Scientist: The target is an HxlR-family DNA-binding transcriptional regulator from Nonomuraea maritima: MTRSRAQDPNVCGVTAAIAVIDGKWKTMLLWLLEAGPRRPGELRRLLPGLTEKVLTQTLREMEADGLVHREVHDVRPLKTEYSLTSFGRELSEAMAPLSDWGHRRLEKLAASQRIS

The starting nanobody is: EVQLVESGGGLVQAGGSLRLSCVASGIKLIYGIVAWYRQPPGNERDWVATIIYNIILYADSVKGRFTVSRDNAKNTLYLQMNSLEPEDTATYYCWDTRRKIWGQGTLVTVSS

Predicted starting complex, target first:
């Protein structure tokens, strides 16, 4: 009998999904890319505090997880754009109810602070 | 029931300005992903701008001339349109991306 394997995070679908979006920037990048393909420079300008090194690593992790697609256009200078895959779009849509719940929680926290 | 109601359209001379409003009910815009689209006469709807929390994305054709803002107390999204050109003539719509709901639109006509 192995109780720990039944509780392995990679067995639970919710836990597996959370592992994929784990990190400071992945959820925001998913939502920014819903509006269409974006160049890395634009993503950096839209997210203050996001360094080129962190963005590059984050996008490569998301690509490895099948969430984004990197396109290199045959122009001069070479133009790199990122876009959501259909699988990435499915994840973004699945997160909408969770985001709604999170916003309701933030409202509750704000109300408690005003009362004190 | 979710509703989006646009207003503020009208006739304006080239180079002029207009401010459009989109009043929402049944949802809170502060948590929404909401967009402005426009439909020129006889054409398809074109994306103009999207607000995602505090991040605003603009189509290249309107950058520097159009500004999106939100009044959370009034649950209203605004589109400030400056330096208007005849090519900006269209019916303007707001769009709730997650619920896939359009407003009824407001007509903007820019004369030369």

Where do they meet?

Colleague: On a mostly helical surface. The binder's CDR2 covers the target's hydrophobic Met28, Trp31, Leu32 and Leu46, CDR1 lies against His103 and Glu107, and CDR3 reaches Ala96 and Asp100. Numbering is sequential along each chain, not by an antibody scheme. Nothing here is measured; structures and outcomes alike are predictions.

Scientist: What happens on changing the binder's isoleucine 30 to lysine in CDR1 and leucine 57 to isoleucine in CDR2?

Colleague: Predicted affinity increases, and this variant becomes the baseline. Position 30 has no lasting target contact either way, while position 57 keeps the target's Leu46 and loses Leu32. These contacts don't explain the gain, and neither edit can be credited alone.

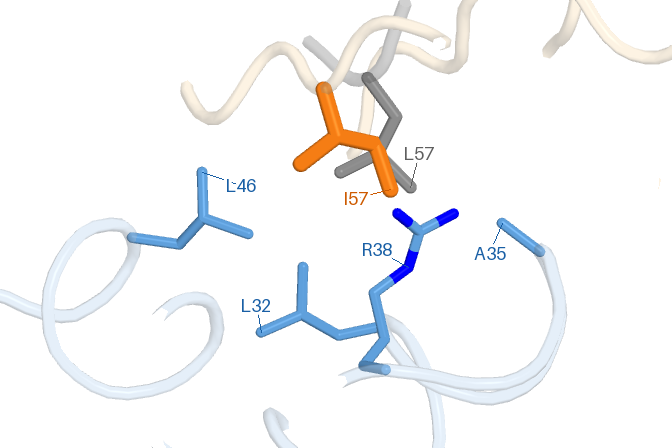
Leucine 57 to isoleucine, with the old side chain gray, the new one orange, and target residues including Leu32 and Leu46 blue. Here and below, any dashes link polar atoms that lie close in one sampled model; the description keeps to bonds found in a majority of the models.

Scientist: And arginine 98 to lysine, in CDR3?

Colleague: That is expected to enhance affinity, so it is carried forward. Like arginine, lysine touches the target's Ala96, hydrogen-bonds to Ser99 and forms a salt bridge with Asp100. The binder's Lys100 also gains contact with target Glu93. Perhaps the smaller charged group lets the loop settle better.

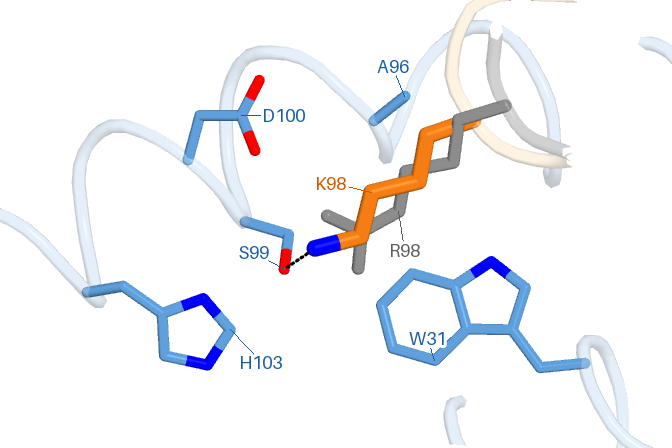
Arginine 98 to lysine beside target Ala96, Ser99 and Asp100.

Scientist: What about tyrosine 31 to glutamine with tyrosine 53 to leucine?

Colleague: Predicted affinity decreases sharply. In the baseline, Tyr31 rests on the target's His103 and Glu107, Tyr53 on Met28 and His103, and they hydrogen-bond to Glu107 and Ser99 respectively. The variant cannot be placed reliably, suggesting that at least one tyrosine is an anchor.

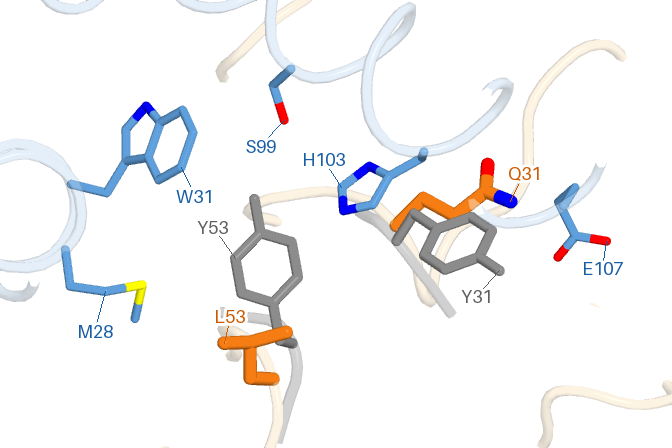
Tyrosine 31 to glutamine and tyrosine 53 to leucine, overlaid on the baseline pose near target Met28, His103 and Glu107.

Scientist: Isoleucine 52 to proline?

Colleague: It is predicted to destabilize the complex severely, and no dependable binding mode emerges. Ile52 sits against the target's Trp31 and Leu32. Proline probably sacrifices that hydrophobic fit and may distort the CDR2 backbone.

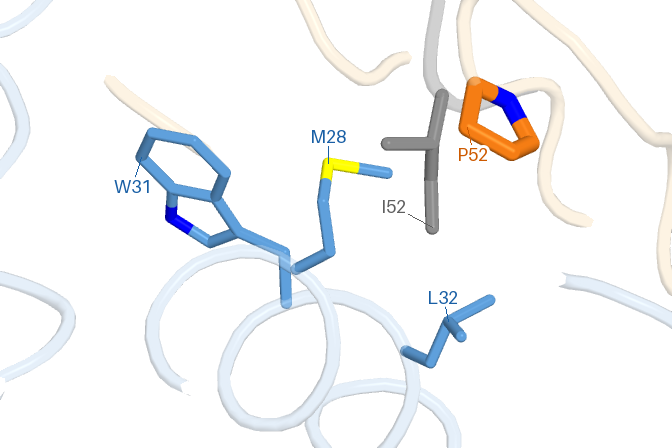
Isoleucine 52 to proline, overlaid on the baseline pose near target Trp31 and Leu32.

Scientist: Suppose we change lysine 30 to asparagine and lysine 98 back to arginine?

Colleague: Together they are expected to reduce affinity greatly. Asn30 only grazes target Glu107. Arg98 trades the target's Ser99 and Asp100 for Trp31 and Glu34, and the binder's Tyr53 loses its hydrogen bond. Arginine reaches Asp100 in the starting design, so this rearrangement may depend on the pairing.

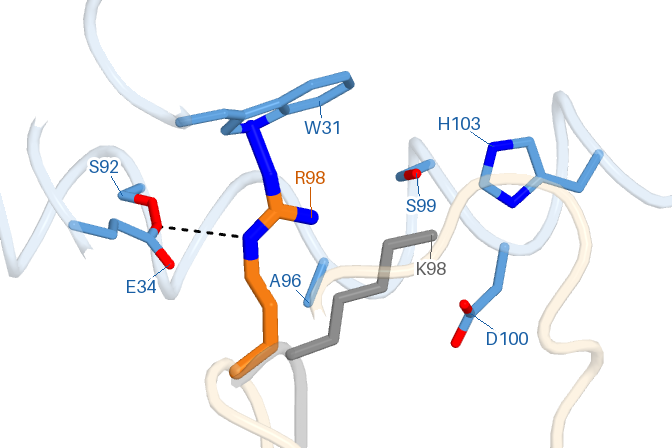
Lysine 98 to arginine among target Trp31, Glu34, Ser99 and Asp100.

Scientist: How about asparagine 54 to aspartate in CDR2 and threonine 97 to arginine in CDR3?

Colleague: The pair is predicted to boost binding, and both edits join the baseline. Position 54 makes no persistent contact before or after. Thr97 touches only target Glu34, whereas Arg97 also lies against Trp31 and forms salt bridges with Glu34 and Glu93. The binder's Lys98 adds a hydrogen bond to target His103, and Ile57 replaces framework Trp47 against target Arg38. A long, positive side chain plausibly suits this acidic patch, though its effect isn't isolated.

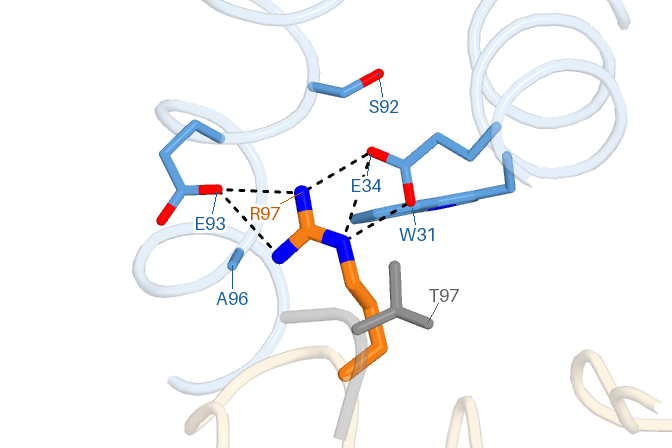
Threonine 97 to arginine near target Trp31, Glu34 and Glu93.

Scientist: Isoleucine 55 to valine with arginine 99 to asparagine?

Colleague: Predicted affinity decreases. In CDR2, valine still reaches target Leu46, but in CDR3, neutral Asn99 loses the salt bridge to target Asp100. The missing charge is a likely cause, although the smaller valine may contribute.

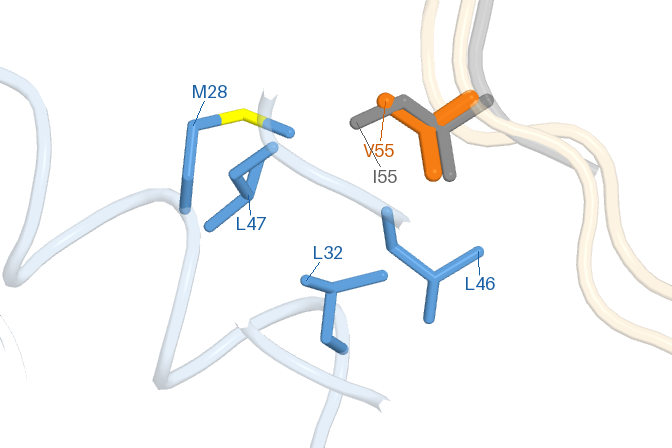
Isoleucine 55 to valine near target Leu32 and Leu46.

Scientist: What of isoleucine 33 to valine, in CDR1, plus lysine 98 to arginine?

Colleague: This variant is predicted to diminish binding substantially. The shorter Val33 only brushes target Trp31, which isoleucine leans on. Arg98 hydrogen-bonds to the backbone of target Ala96 but lacks lysine's bonds to Ser99 and His103 and its salt bridge with Asp100. Either edit could be costly.

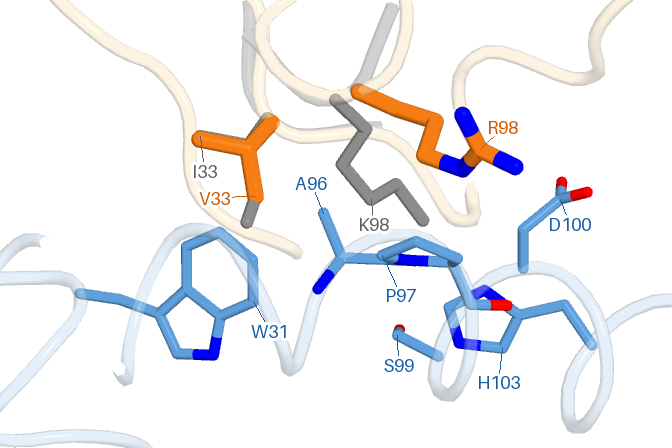
Lysine 98 to arginine and isoleucine 33 to valine, with target Trp31, Ala96 and Asp100.

Scientist: And arginine 99 to leucine alone?

Colleague: It is expected to reduce affinity. Leucine finds no stable partner, and target Asp100 loses its salt bridges to both binder positions 99 and 98. Arg99 may therefore help position its neighbour as well as supply charge.

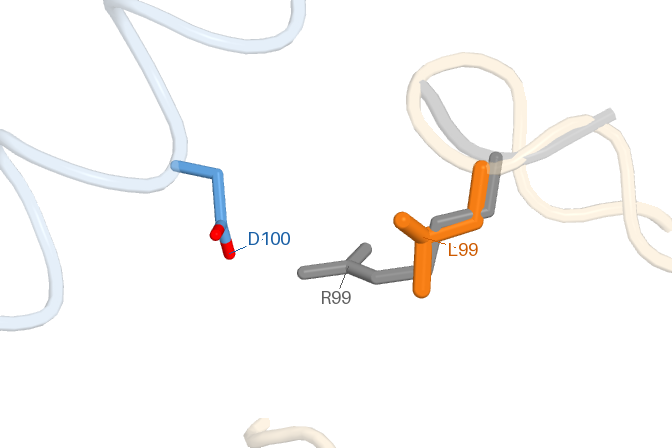
Arginine 99 to leucine beside target Asp100.

Scientist: Isoleucine 33 to leucine together with lysine 100 to methionine?

Colleague: Here predicted affinity decreases steeply. Leu33 still meets target Trp31, but uncharged methionine cannot keep lysine's salt bridge to target Glu93. The binder's Arg97 loses its bridge to Glu93 too, and Ile57 leaves target Arg38. Lost charge pairing may combine with a poorer fit at position 33.

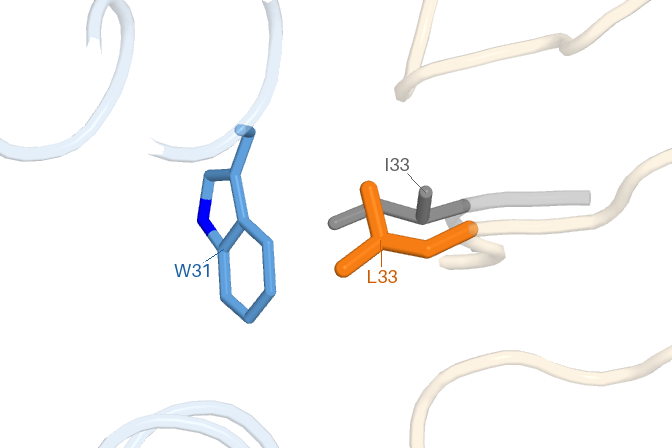
Isoleucine 33 to leucine beside target Trp31.

Scientist: What follows from tyrosine 53 to phenylalanine with lysine 98 to arginine?

Colleague: They are predicted to destabilize the complex. Phe53 keeps the target's Met28 and His103 and adds Trp31. Arg98 rests on target Ala96 and Pro97 with none of lysine's polar bonds, making it the likelier cause.

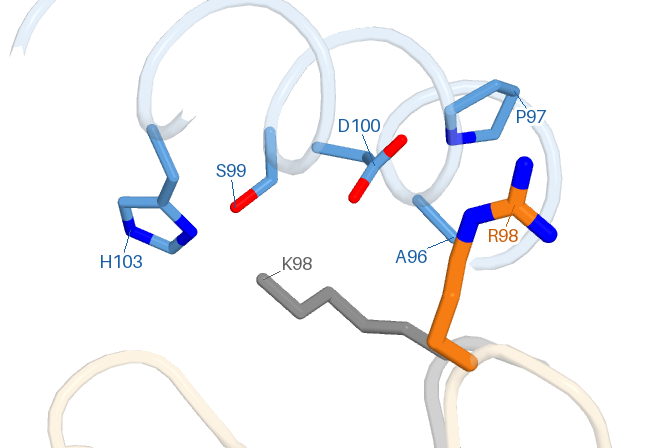
Lysine 98 to arginine near target Ala96, Pro97 and Asp100.

Scientist: Lysine 100 to serine?

Colleague: That edit is predicted to diminish binding. Short, neutral serine gives up the salt bridge with target Glu93, which suggests that this charge pair matters.

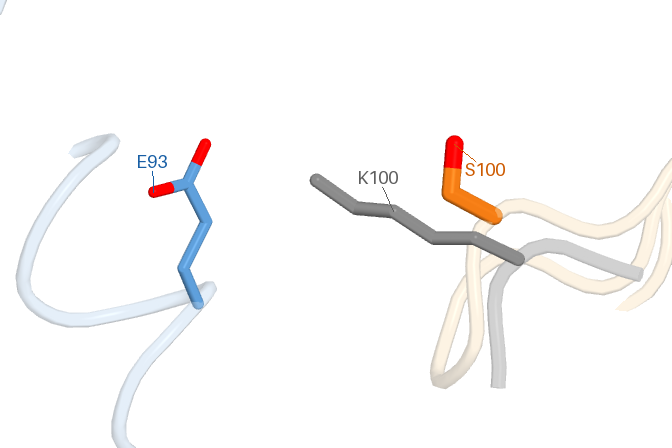
Lysine 100 to serine beside target Glu93.

Scientist: How does isoleucine 33 to valine fare alongside isoleucine 57 to phenylalanine?

Colleague: Predicted affinity decreases greatly. The isoleucines cover the target's Trp31 from position 33 and Arg38 and Leu46 from position 57. Valine might leave a gap and phenylalanine might crowd its site, but the variant has no trustworthy docked structure to confirm either.

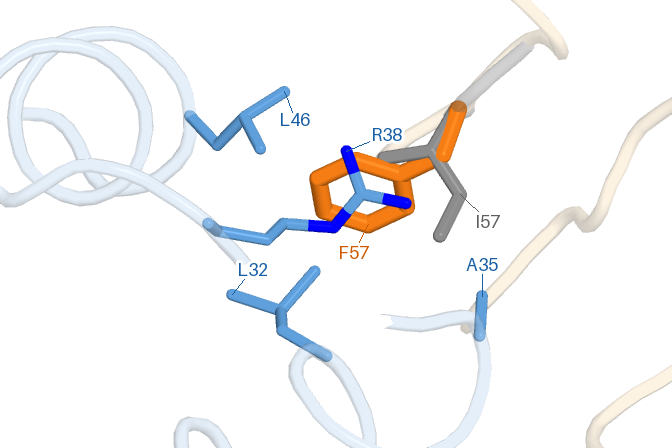
Isoleucine 57 to phenylalanine, overlaid on the baseline pose near target Arg38 and Leu46.

Scientist: Arginine 97 to histidine and arginine 99 to glutamate?

Colleague: These are expected to reduce affinity drastically, and the binder's placement becomes uncertain. The arginines pair with the target's Glu34, Glu93 and Asp100. Histidine is shorter and mostly neutral, while glutamate probably repels Asp100.

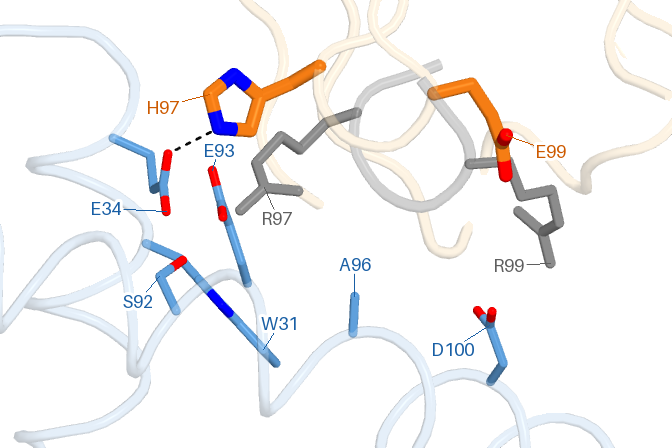
Arginine 97 to histidine and arginine 99 to glutamate, overlaid on the baseline pose near target Glu34, Glu93 and Asp100.

Scientist: What about isoleucine 33 to leucine with arginine 97 to lysine?

Colleague: The combination is predicted to diminish binding. Both positions still touch target Trp31, and Lys97 keeps the salt bridge to Glu34 but not to Glu93. Arginine's broad charged group seems better at spanning both acids, though leucine may share the blame.

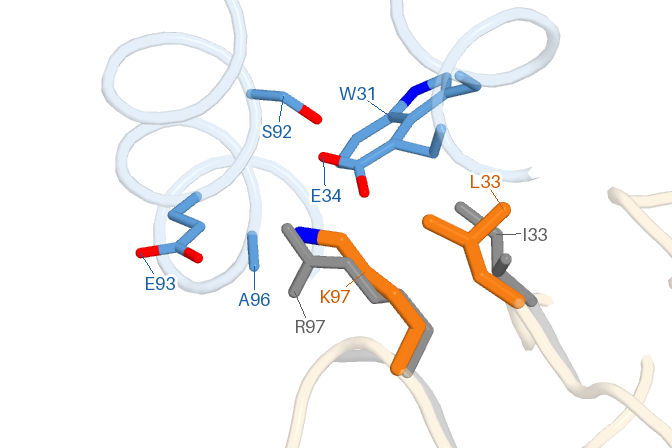
Arginine 97 to lysine and isoleucine 33 to leucine, with target Trp31, Glu34 and Glu93.

Scientist: And lysine 100 to leucine?

Colleague: It is predicted to destabilize the complex. Target Glu93 loses its salt bridges to both binder positions 100 and 97, although Arg97 still touches it. As with serine and methionine, removing the charge appears costly.

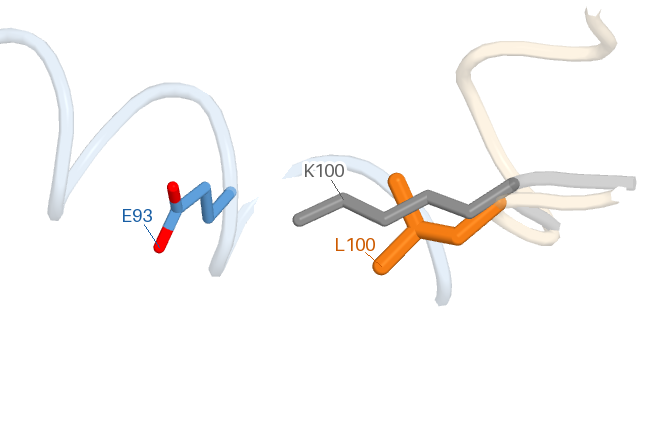
Lysine 100 to leucine beside target Glu93.

Scientist: Which design is best overall?

Colleague: The baseline carrying isoleucine 30 to lysine, asparagine 54 to aspartate, leucine 57 to isoleucine, threonine 97 to arginine and arginine 98 to lysine. Its predicted affinity is far above that of the start, with moderate confidence in the modelled interface. Its sequence is: EVQLVESGGGLVQAGGSLRLSCVASGIKLKYGIVAWYRQPPGNERDWVATIIYDIIIYADSVKGRFTVSRDNAKNTLYLQMNSLEPEDTATYYCWDRKRKIWGQGTLVTVSS

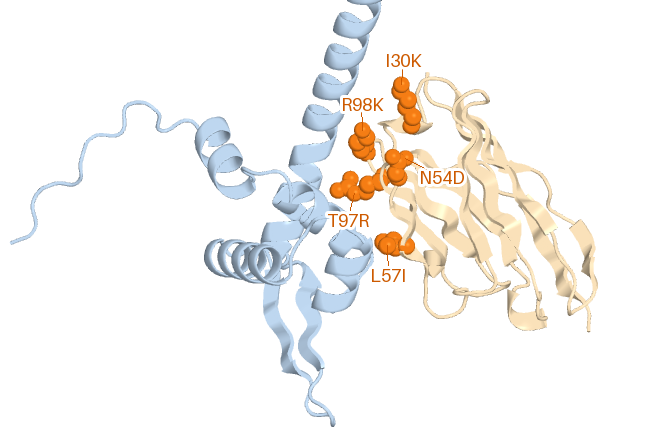
The final complex, with the target pale blue, the binder pale orange and side chains that differ from the start as orange spheres.

Scientist: So what does this target want from a binder?

Colleague: The predictions favor a positive CDR3 facing the target's acids: arginine at 97 between Glu34 and Glu93, lysine at 98 for Ser99, Asp100 and His103, arginine at 99 for Asp100, and lysine at 100 for Glu93.

They also favor isoleucines at binder positions 33, 52, 55 and 57 over the target's Trp31, Leu32 and Leu46, and aromatic rings at 31 and 53 around its His103. The binder's Lys28 adds a salt bridge to target Glu107, though no variant tests it.

They disfavor removing CDR3's positive charges, returning to arginine at 98, and placing proline at 52. Reversing a charge, replacing both aromatic rings or reshaping the other contacting isoleucines also looks risky, although that evidence comes only from paired edits.